The target is a DUF4352 domain-containing protein from a Micrococcales bacterium. Its site is a broad surface, mostly strands and loops, where hydrophobic patches lie among charged side chains.

Target sequence: MFGLASVLTLSGCGLFGGDGSDKSETDASPSASFVDKSFTLNRELNISKRHPNGTVLEITALNVKGRVINVDAEFFNSGGESIEIQLDGSEALRLKDNVGGFYRLVPPEDVSGNLIEIAQGESVGGTWSFLGPLASGATSLTFSVNMLGDESDPDQFDSAVQPEFYIDMPLQ

Starting minibinder, 77 residues: MRYFGRRPDEDPSERVERRLERYRPVLIVDVYPNGDIWVDGFYVPADSDDYDSRIPGSYRKVTAEELLEALREAAAR

Co-folded model of the target and the binder:
Amino acid sequence: MFGLASVLTLSGCGLFGGDGSDKSETDASPSASFVDKSFTLNRELNISKRHPNGTVLEITALNVKGRVINVDAEFFNSGGESIEIQLDGSEALRLKDNVGGFYRLVPPEDVSGNLIEIAQGESVGGTWSFLGPLASGATSLTFSVNMLGDESDPDQFDSAVQPEFYIDMPLQ
Amino acid sequence: MRYFGRRPDEDPSERVERRLERYRPVLIVDVYPNGDIWVDGFYVPADSDDYDSRIPGSYRKVTAEELLEALREAAAR
Repeated sequence: MFGLASVLTLSGCGLFGGDGSDKSETDASPSASFVDKSFTLNRELNISKRHPNGTVLEITALNVKGRVINVDAEFFNSGGESIEIQLDGSEALRLKDNVGGFYRLVPPEDVSGNLIEIAQGESVGGTWSFLGPLASGATSLTFSVNMLGDESDPDQFDSAVQPEFYIDMPLQ
Repeated sequence: MRYFGRRPDEDPSERVERRLERYRPVLIVDVYPNGDIWVDGFYVPADSDDYDSRIPGSYRKVTAEELLEALREAAAR
């Protein structure tokens, strides 16, 4: 379907302590928006969704600043056994936009390993950070949990241990 | 309840940016026949090729200008 894709890997070796220089107004050219450090978007959300295994996901905020996309969300395990939220791999917690982009989770510093286990009756939540920058054409982000592909029939969300969620968050 | 991703005196975005200062970008560029450009990126520790310590990035469509700026930033590091 698609033609040949070219792969280019670029490493910035040998530069330590270098911060990004202010490139916008001093370069006499229009500022490129790949990393617009002043970009902000803030949404209060009130999304609550229950998985058939008893896990409840609540999403309360979406806050974007520059290339960092922050989602305030909490998982509560009201089910009968321990559950897992995958943080790495093809089914990891991630964001997807409506123009084909996806944004991977910045690994939380206080979590070792590739998943979070949540015991019965416990909650895990806070701010989940994903790397952008957000694509310029995006009008929504989907909060995807324990899912490999795109939205599927909710009757297929039936894992006892790795609750699937696919939750649309409008940007406006 | 375990609560993470926020410290009382710290903006989450600034925390991520400070963490990235110790990293360098690695970009994979997909260019399609219709002219669309997609960038898949991640960050590896600046002083090693320890990919197990990487911070994954995004896969998204970019303009040619956005790609050139990403390349300039990567080359400056």

All structures here are computed, and every verdict on binding is a prediction drawn from a modeled interface, not a measurement. Each mutant is made from, and compared with, the best design so far, called the parent. Replacements are always in the binder.

What does F4→Y + S58→P do? In strand 1, F4 lies against target P108, I116, V124 and W128. In strand 4, S58 touches target Y103 and hydrogen-bonds to the G132 backbone.

Result: The mutant is a better predicted binder and becomes the parent. In a shifted pose, Y4 keeps its backbone pairing and trades target P108 for V111, while P58 meets target F16 and bonds through its backbone to R104. Proline may stiffen the strand usefully, but neither replacement is tested alone.

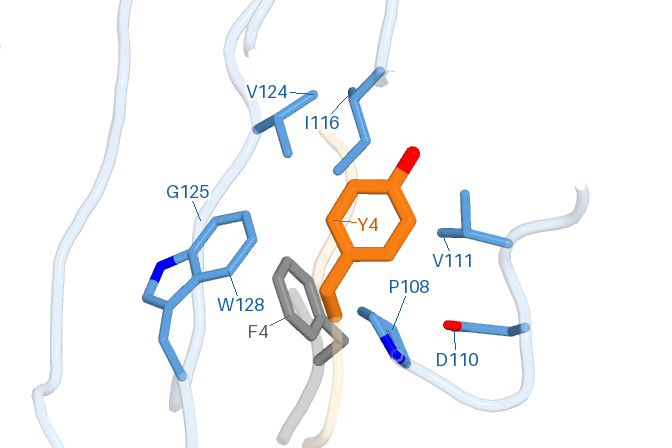
F4→Y near target V111, I116 and W128, with the old side chain gray, the new one orange and target residues blue. The close-ups each come from a single predicted structure, whose polar contacts are dashed; only those that persist from model to model count as bonds in the text.

How does D30→E + P56→L + R60→Q + L71→I fare? D30 in strand 2 grazes target L4 and A5. P56 and R60 in strand 4 rest on target R104 and P107, and on F34, respectively. L71 in helix 2 touches target L10.

Result: This is a better predicted binder, and all four replacements carry forward. Q60 hydrogen-bonds to the target P133 backbone, and I71 adds target F16. The pose moves so that binder P25, L27 and V29 pair with the backbones of target G12, L10 and L8, a longer pairing that may contribute.

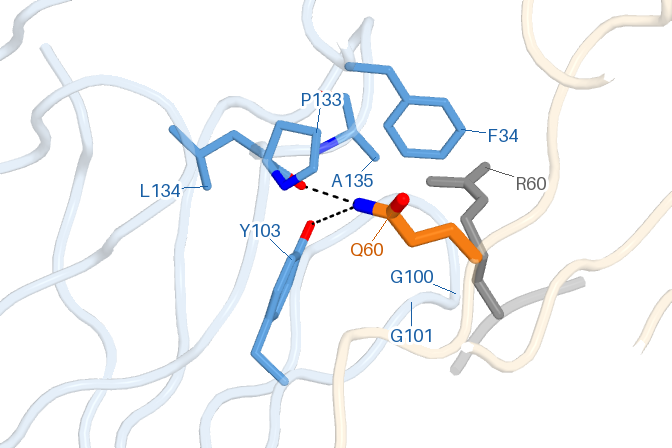
R60→Q beside target F34, Y103 and P133.

What follows from L56→E + Q60→I? In strand 4, L56 leans on target R104, and Q60 bonds to the target P133 backbone.

Result: Predicted binding is about the same, so the parent stays. E56 still touches target R104 but sits near the like-charged D88, while I60 nestles against target Y103, P133 and A135. The hydrophobic contact may offset the repulsion and the lost bond.

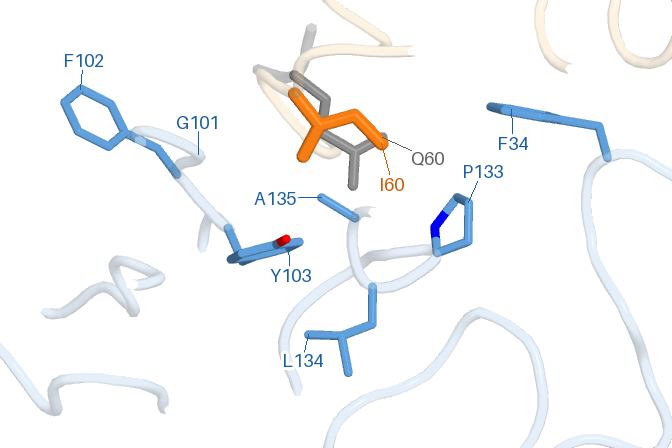
Q60→I among target Y103, P133 and A135.

Where does Y4→T + P25→H + V31→F lead? Y4 fills a patch that includes target V111, I116 and W128. In strand 2, P25 pairs with target G12, and V31 skims target L4, A5 and S6.

Result: The mutant is a comparable predicted binder and is not kept. The pose shifts, T4 and F31 hardly reach the target, and H25 has no lasting contact. Binder I71 gains target L8, but the contacts do not explain why losing the aromatic packing and much of the strand pairing costs so little.

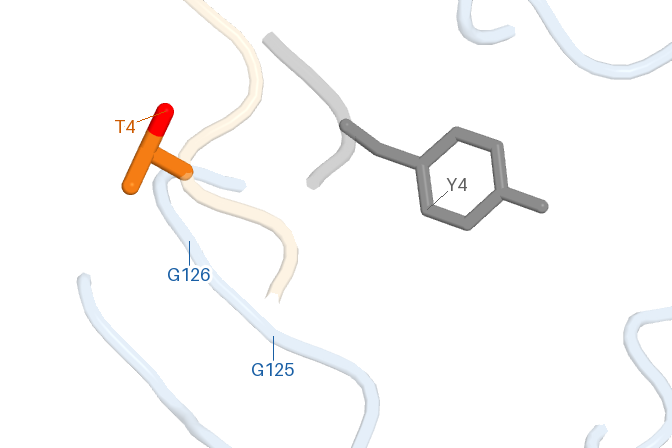
Y4→T near target G125 and G126, with the parent overlaid on the new pose.

What about P12→N + R15→H + R19→N + E69→M? In helix 1, P12 sits on target N70 and T127, R15 forms a salt bridge with target E109, and R19 touches that glutamate while bonding to the target P107 backbone. E69 in helix 2 meets target V35.

Result: A far poorer predicted binder emerges, with no reliable placement on the target. Removing both arginines beside acidic target E109 is a plausible cause, though the other replacements may share in it.

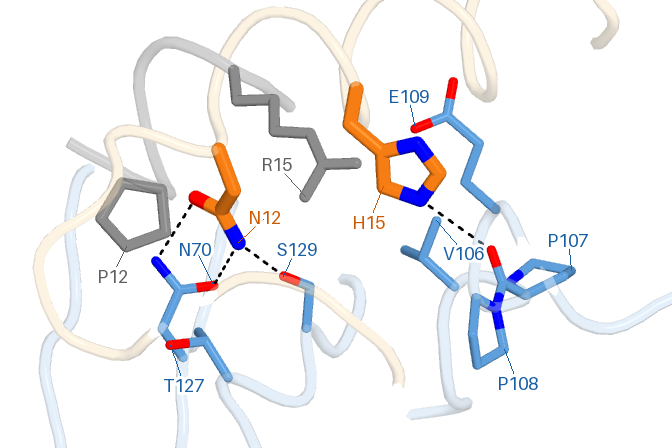
P12→N + R15→H near target N70, E109 and T127.

How does R2→K + R19→D compare? R2 in strand 1 bonds to the target E117 backbone, lies on V124 and pairs with S123 and G125. R19 engages target P107 and E109.

Result: It is a poorer predicted binder. K2 retains only the pairing with target S123, D19 makes no stable contact, and binder R15 loses its salt bridge. Lysine probably cannot reproduce arginine's hydrogen bonding, and aspartate may be repelled by target E109.

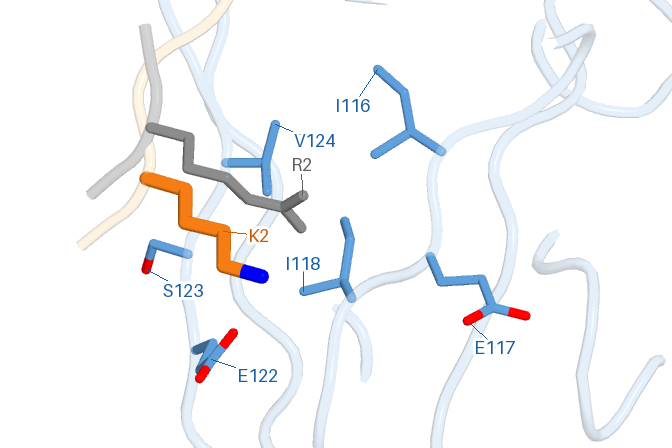
R2→K beside target E117, S123 and V124.

What is the effect of P33→N + W38→D? P33, in a loop, touches target G3, and W38 in strand 3 covers target G100.

Result: The pair makes a poorer predicted binder. N33 gains a backbone bond to target G3, but D38 falls out of steady contact. Glycine leaves a flat surface that likely suits a broad ring better than a short acid.

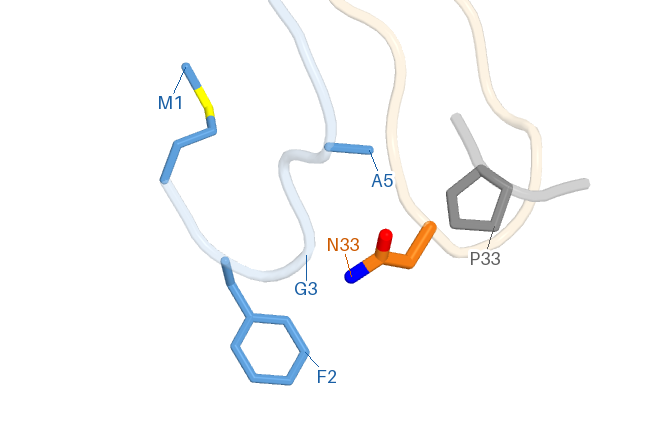
P33→N near target F2, G3 and A5.

What happens with D11→N + R19→Y + E66→S + R77→Q? Loop residue D11 forms a salt bridge with target K65, and R19 engages target P107 and E109. E66 in helix 2 touches target F34, and terminal R77 lies near the like-charged target R67.

Result: This mutant is a much poorer predicted binder. N11 loses the bridge, Y19 moves onto target V106, and S66 and Q77 make only glancing contact. The lost polar interactions seem to outweigh any relief from repulsion.

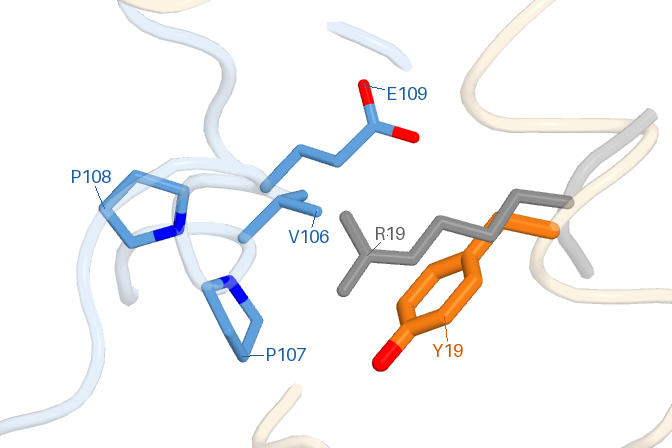
R19→Y beside target V106, P107 and E109.

How does R19→Q + E30→V + L56→I turn out? R19 contacts target P107 and E109, E30 brushes target S6, and L56 rests on target R104.

Result: The design is a poorer predicted binder, although Q19 and I56 keep those contacts and V30 stays peripheral. The salt bridge from binder R15 to target E109 disappears, and with position 19 now neutral, that acid may be less well balanced.

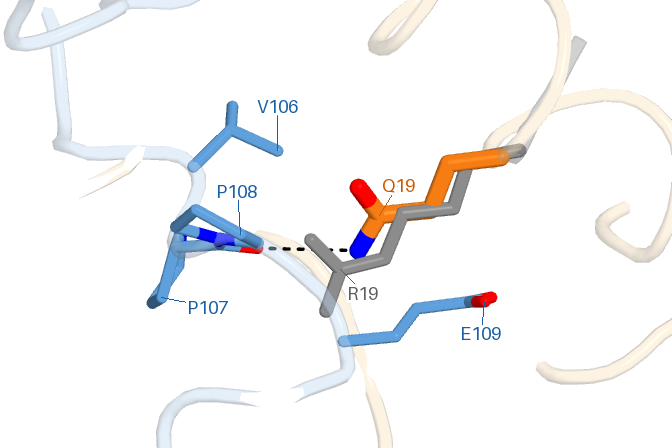
R19→Q next to target P107 and E109.

What comes of E30→S + D40→Q + E73→I + R77→S? D40 in strand 3 forms a salt bridge with target R104. E30 grazes target S6, E73 in helix 2 skims target F34 and V35, and R77 is near target R67.

Result: Together they give a poorer predicted binder in a shifted pose. Q40 has no steady partner, S30 and I73 remain marginal, and S77 bonds to the target S11 backbone. Losing the charge pair with target R104 is a likely cost.

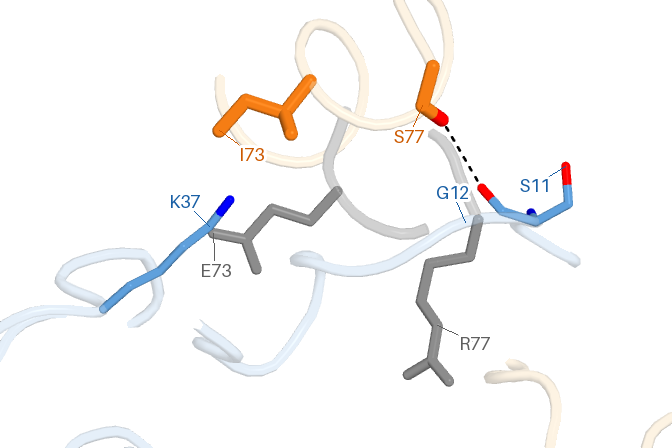
R77→S + E73→I near target S11, G12 and K37, with the parent overlaid on the new pose.

What does S13→V + E17→D + W38→Y + A75→T bring? In helix 1, S13 touches target K65 and V68 and hydrogen-bonds to N70, while E17 lies along target R67 in a salt bridge. W38 covers target G100, and A75 in helix 2 meets target F16.

Result: It is a far poorer predicted binder, and the pose moves. V13 keeps the packing without the hydrogen bond, D17 keeps the bridge without the packing, and Y38 and T75 scarcely reach the target. Several small losses of fit may add up.

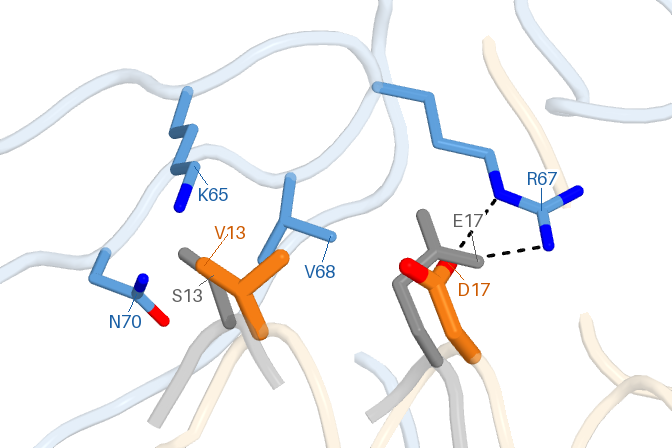
S13→V + E17→D facing target K65, R67, V68 and N70.

How does P25→K + L56→P + Y59→K + Q60→L perform? P25 pairs with target G12, L56 touches target R104, and Q60 bonds to target P133. Y59 in strand 4 both packs against target F102 and pairs with its backbone.

Result: The mutant is a much poorer predicted binder. In an altered pose, K25 finds target F16 and P56 touches target R104 and P107, but K59 only brushes the surface and L60 disengages. Loosening strands 2 and 4 at once may explain the drop.

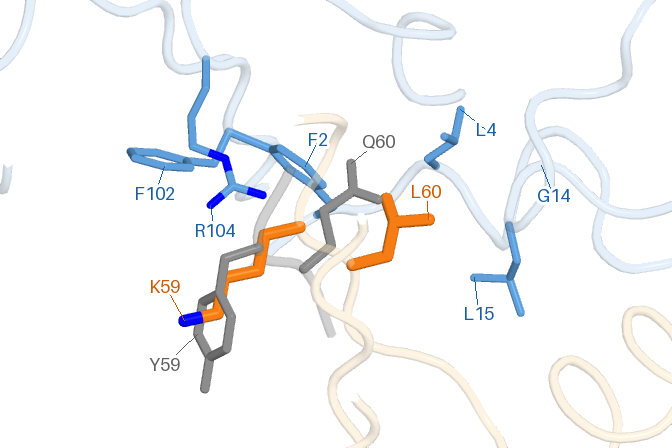
Q60→L + Y59→K near target L15, F102 and R104, with the parent overlaid on the new pose.

What should be expected of M1→F + D11→S + L56→V + R72→K? Terminal M1 touches target E74 and S123, D11 bridges to target K65, and L56 meets target R104. R72 in helix 2 has no regular partner.

Result: This one is a poorer predicted binder. F1 moves onto target V124, G125 and G126, binder R2 loses most of its contacts, and S11 cannot form the salt bridge. Since V56 and K72 behave as before, the first two replacements are the likelier causes.

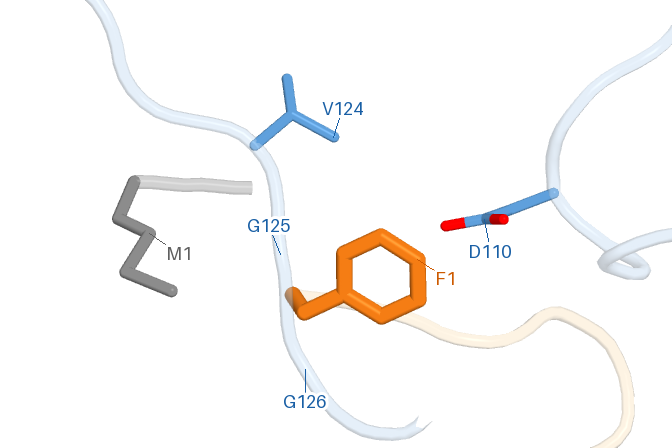
M1→F near target V124, G125 and G126, with the parent overlaid on the new pose.

Where does P12→Y + S13→A + Q60→N leave the design? P12 sits on target N70 and T127, S13 bonds to target N70, and Q60 bonds to target P133.

Result: It becomes a far poorer predicted binder. Y12 and A13 keep some packing, but both let go of target N70, and the shorter N60 misses its bond. An earlier mutant tolerates losing the position 60 bond, which points tentatively to helix 1.

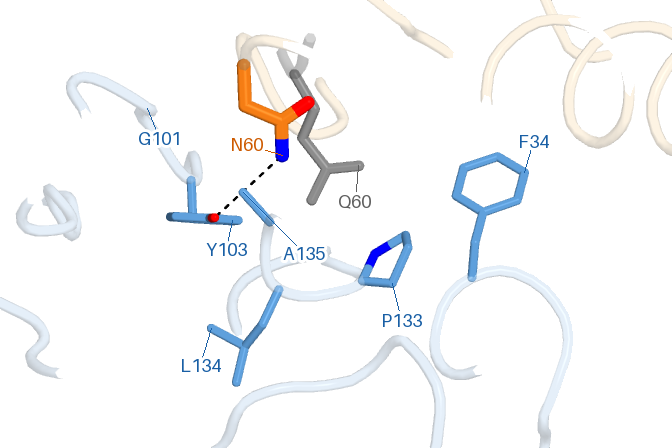
Q60→N among target Y103, P133 and A135.

How does D11→A + Y43→K + P58→D measure up? D11 bridges to target K65. Y43 in strand 3 bonds to target R67 and rests on L131, and P58 sits against target Y103, L131 and G132.

Result: A much poorer predicted binder results, with no dependable pose from which to read contacts. Putting two charges beside hydrophobic target L131, one of them a lysine near target R67, probably compounds the removal of a salt bridge.

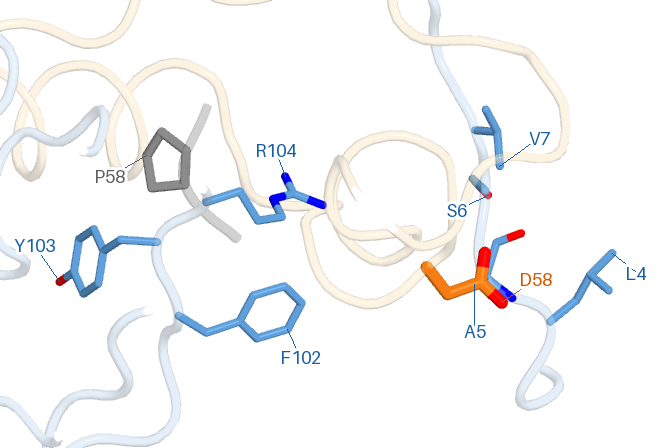
P58→D near target F102, Y103 and R104, with the mutant overlaid on the parent's pose.

What does Q60→F + E66→W produce? Q60 bonds to the target P133 backbone, and E66 lies against target F34.

Result: The mutant is a far poorer predicted binder, despite new packing. F60 contacts target F34, G101 and Y103, and W66 contacts target L15 and F34. The pose shifts and strand 2 loses backbone pairing, suggesting that two large rings crowd this region.

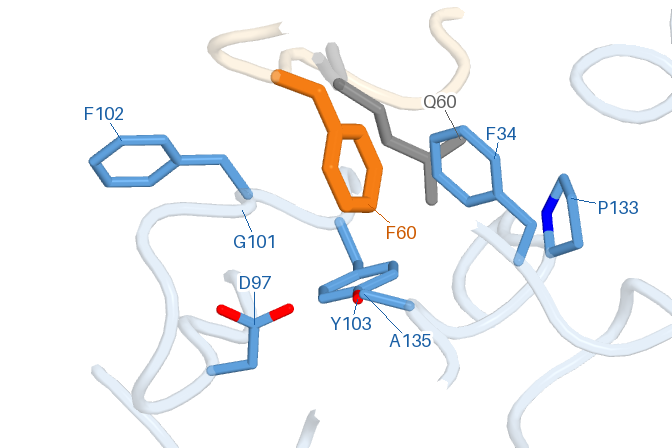
Q60→F beside target F34, G101 and Y103.

What is the outcome of R2→E + R15→I + I71→V? R2 bonds to the target E117 backbone, R15 bridges to target E109, and I71 touches target L10 and F16.

Result: It is a much poorer predicted binder and cannot be placed with confidence. Both arginines sit by acidic target residues, so reversing one charge and removing the other may spoil the electrostatic match.

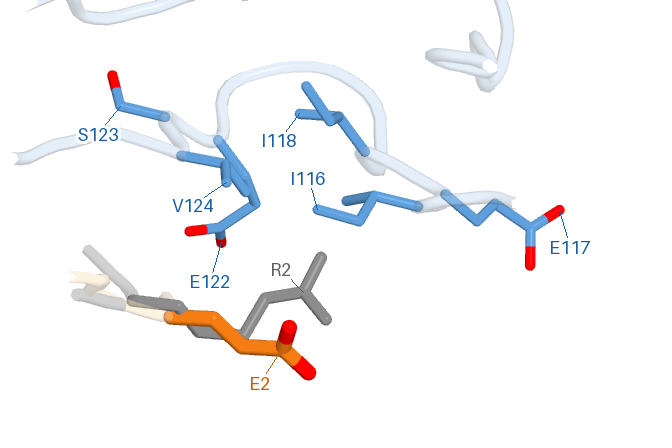
R2→E near target E117, E122 and V124.

How does R7→D + E69→A + A70→L fare? Loop residue R7 and helix 2 residue A70 have no lasting target contact, while E69 touches target V35.

Result: The mutant is a better predicted binder and becomes the parent. D7 stays free, A69 still meets target V35, and L70 reaches target F34 and P133. Binder E66 also gains a hydrogen bond to target S136. Leucine plausibly fills a hydrophobic gap, although its effect is not isolated.

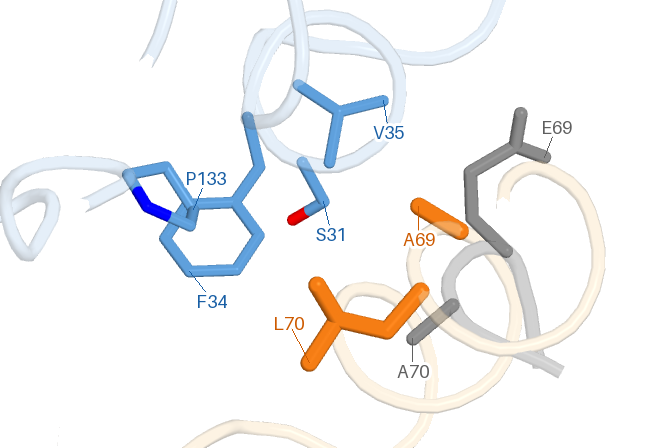
E69→A + A70→L beside target F34, V35 and P133.

This last mutant is the best design overall and a far better predicted binder than the start. It carries F4→Y + R7→D + D30→E + P56→L + S58→P + R60→Q + E69→A + A70→L + L71→I.

Final sequence: MRYYGRDPDEDPSERVERRLERYRPVLIVEVYPNGDIWVDGFYVPADSDDYDSRILGPYQKVTAEELLALIREAAAR

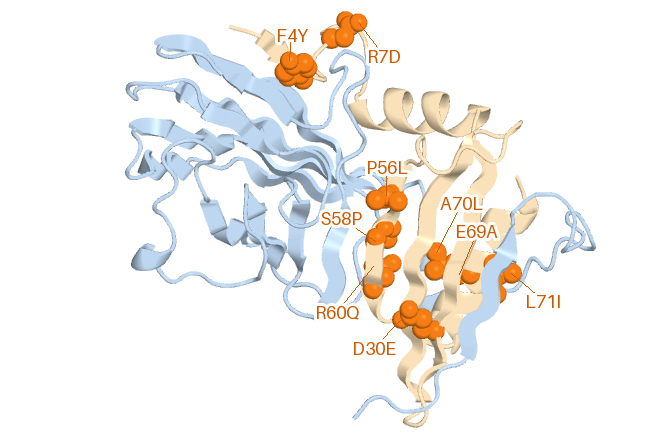
The whole final complex, with the target pale blue, the binder pale orange and side chains that differ from the start as orange spheres.

Because every mutant combines replacements, preferences at single positions are inferences. The predictions favor matched charges: binder R2 near target E117, binder R15 and R19 near target E109, and acids at binder positions 11, 17 and 40 facing target K65, R67 and R104. They also favor compact P12 and hydrogen-bonding S13 against target N70.

For packing, the predictions favor binder aromatics W38, Y43 and Y59 on target G100, L131 and F102, proline at 58 by target Y103, and aliphatic side chains at 70 and 71 by target F34 and L10. Binder strands 1, 2 and 4 pair with the target's backbone, although one mutant gives up Y4 and part of that pairing at little predicted cost. Binder position 60 accepts glutamine or isoleucine.

The predictions disfavor neutralizing or reversing the matched charges, putting charged side chains in place of the binder's interface aromatics, and crowding large rings together at binder positions 60 and 66.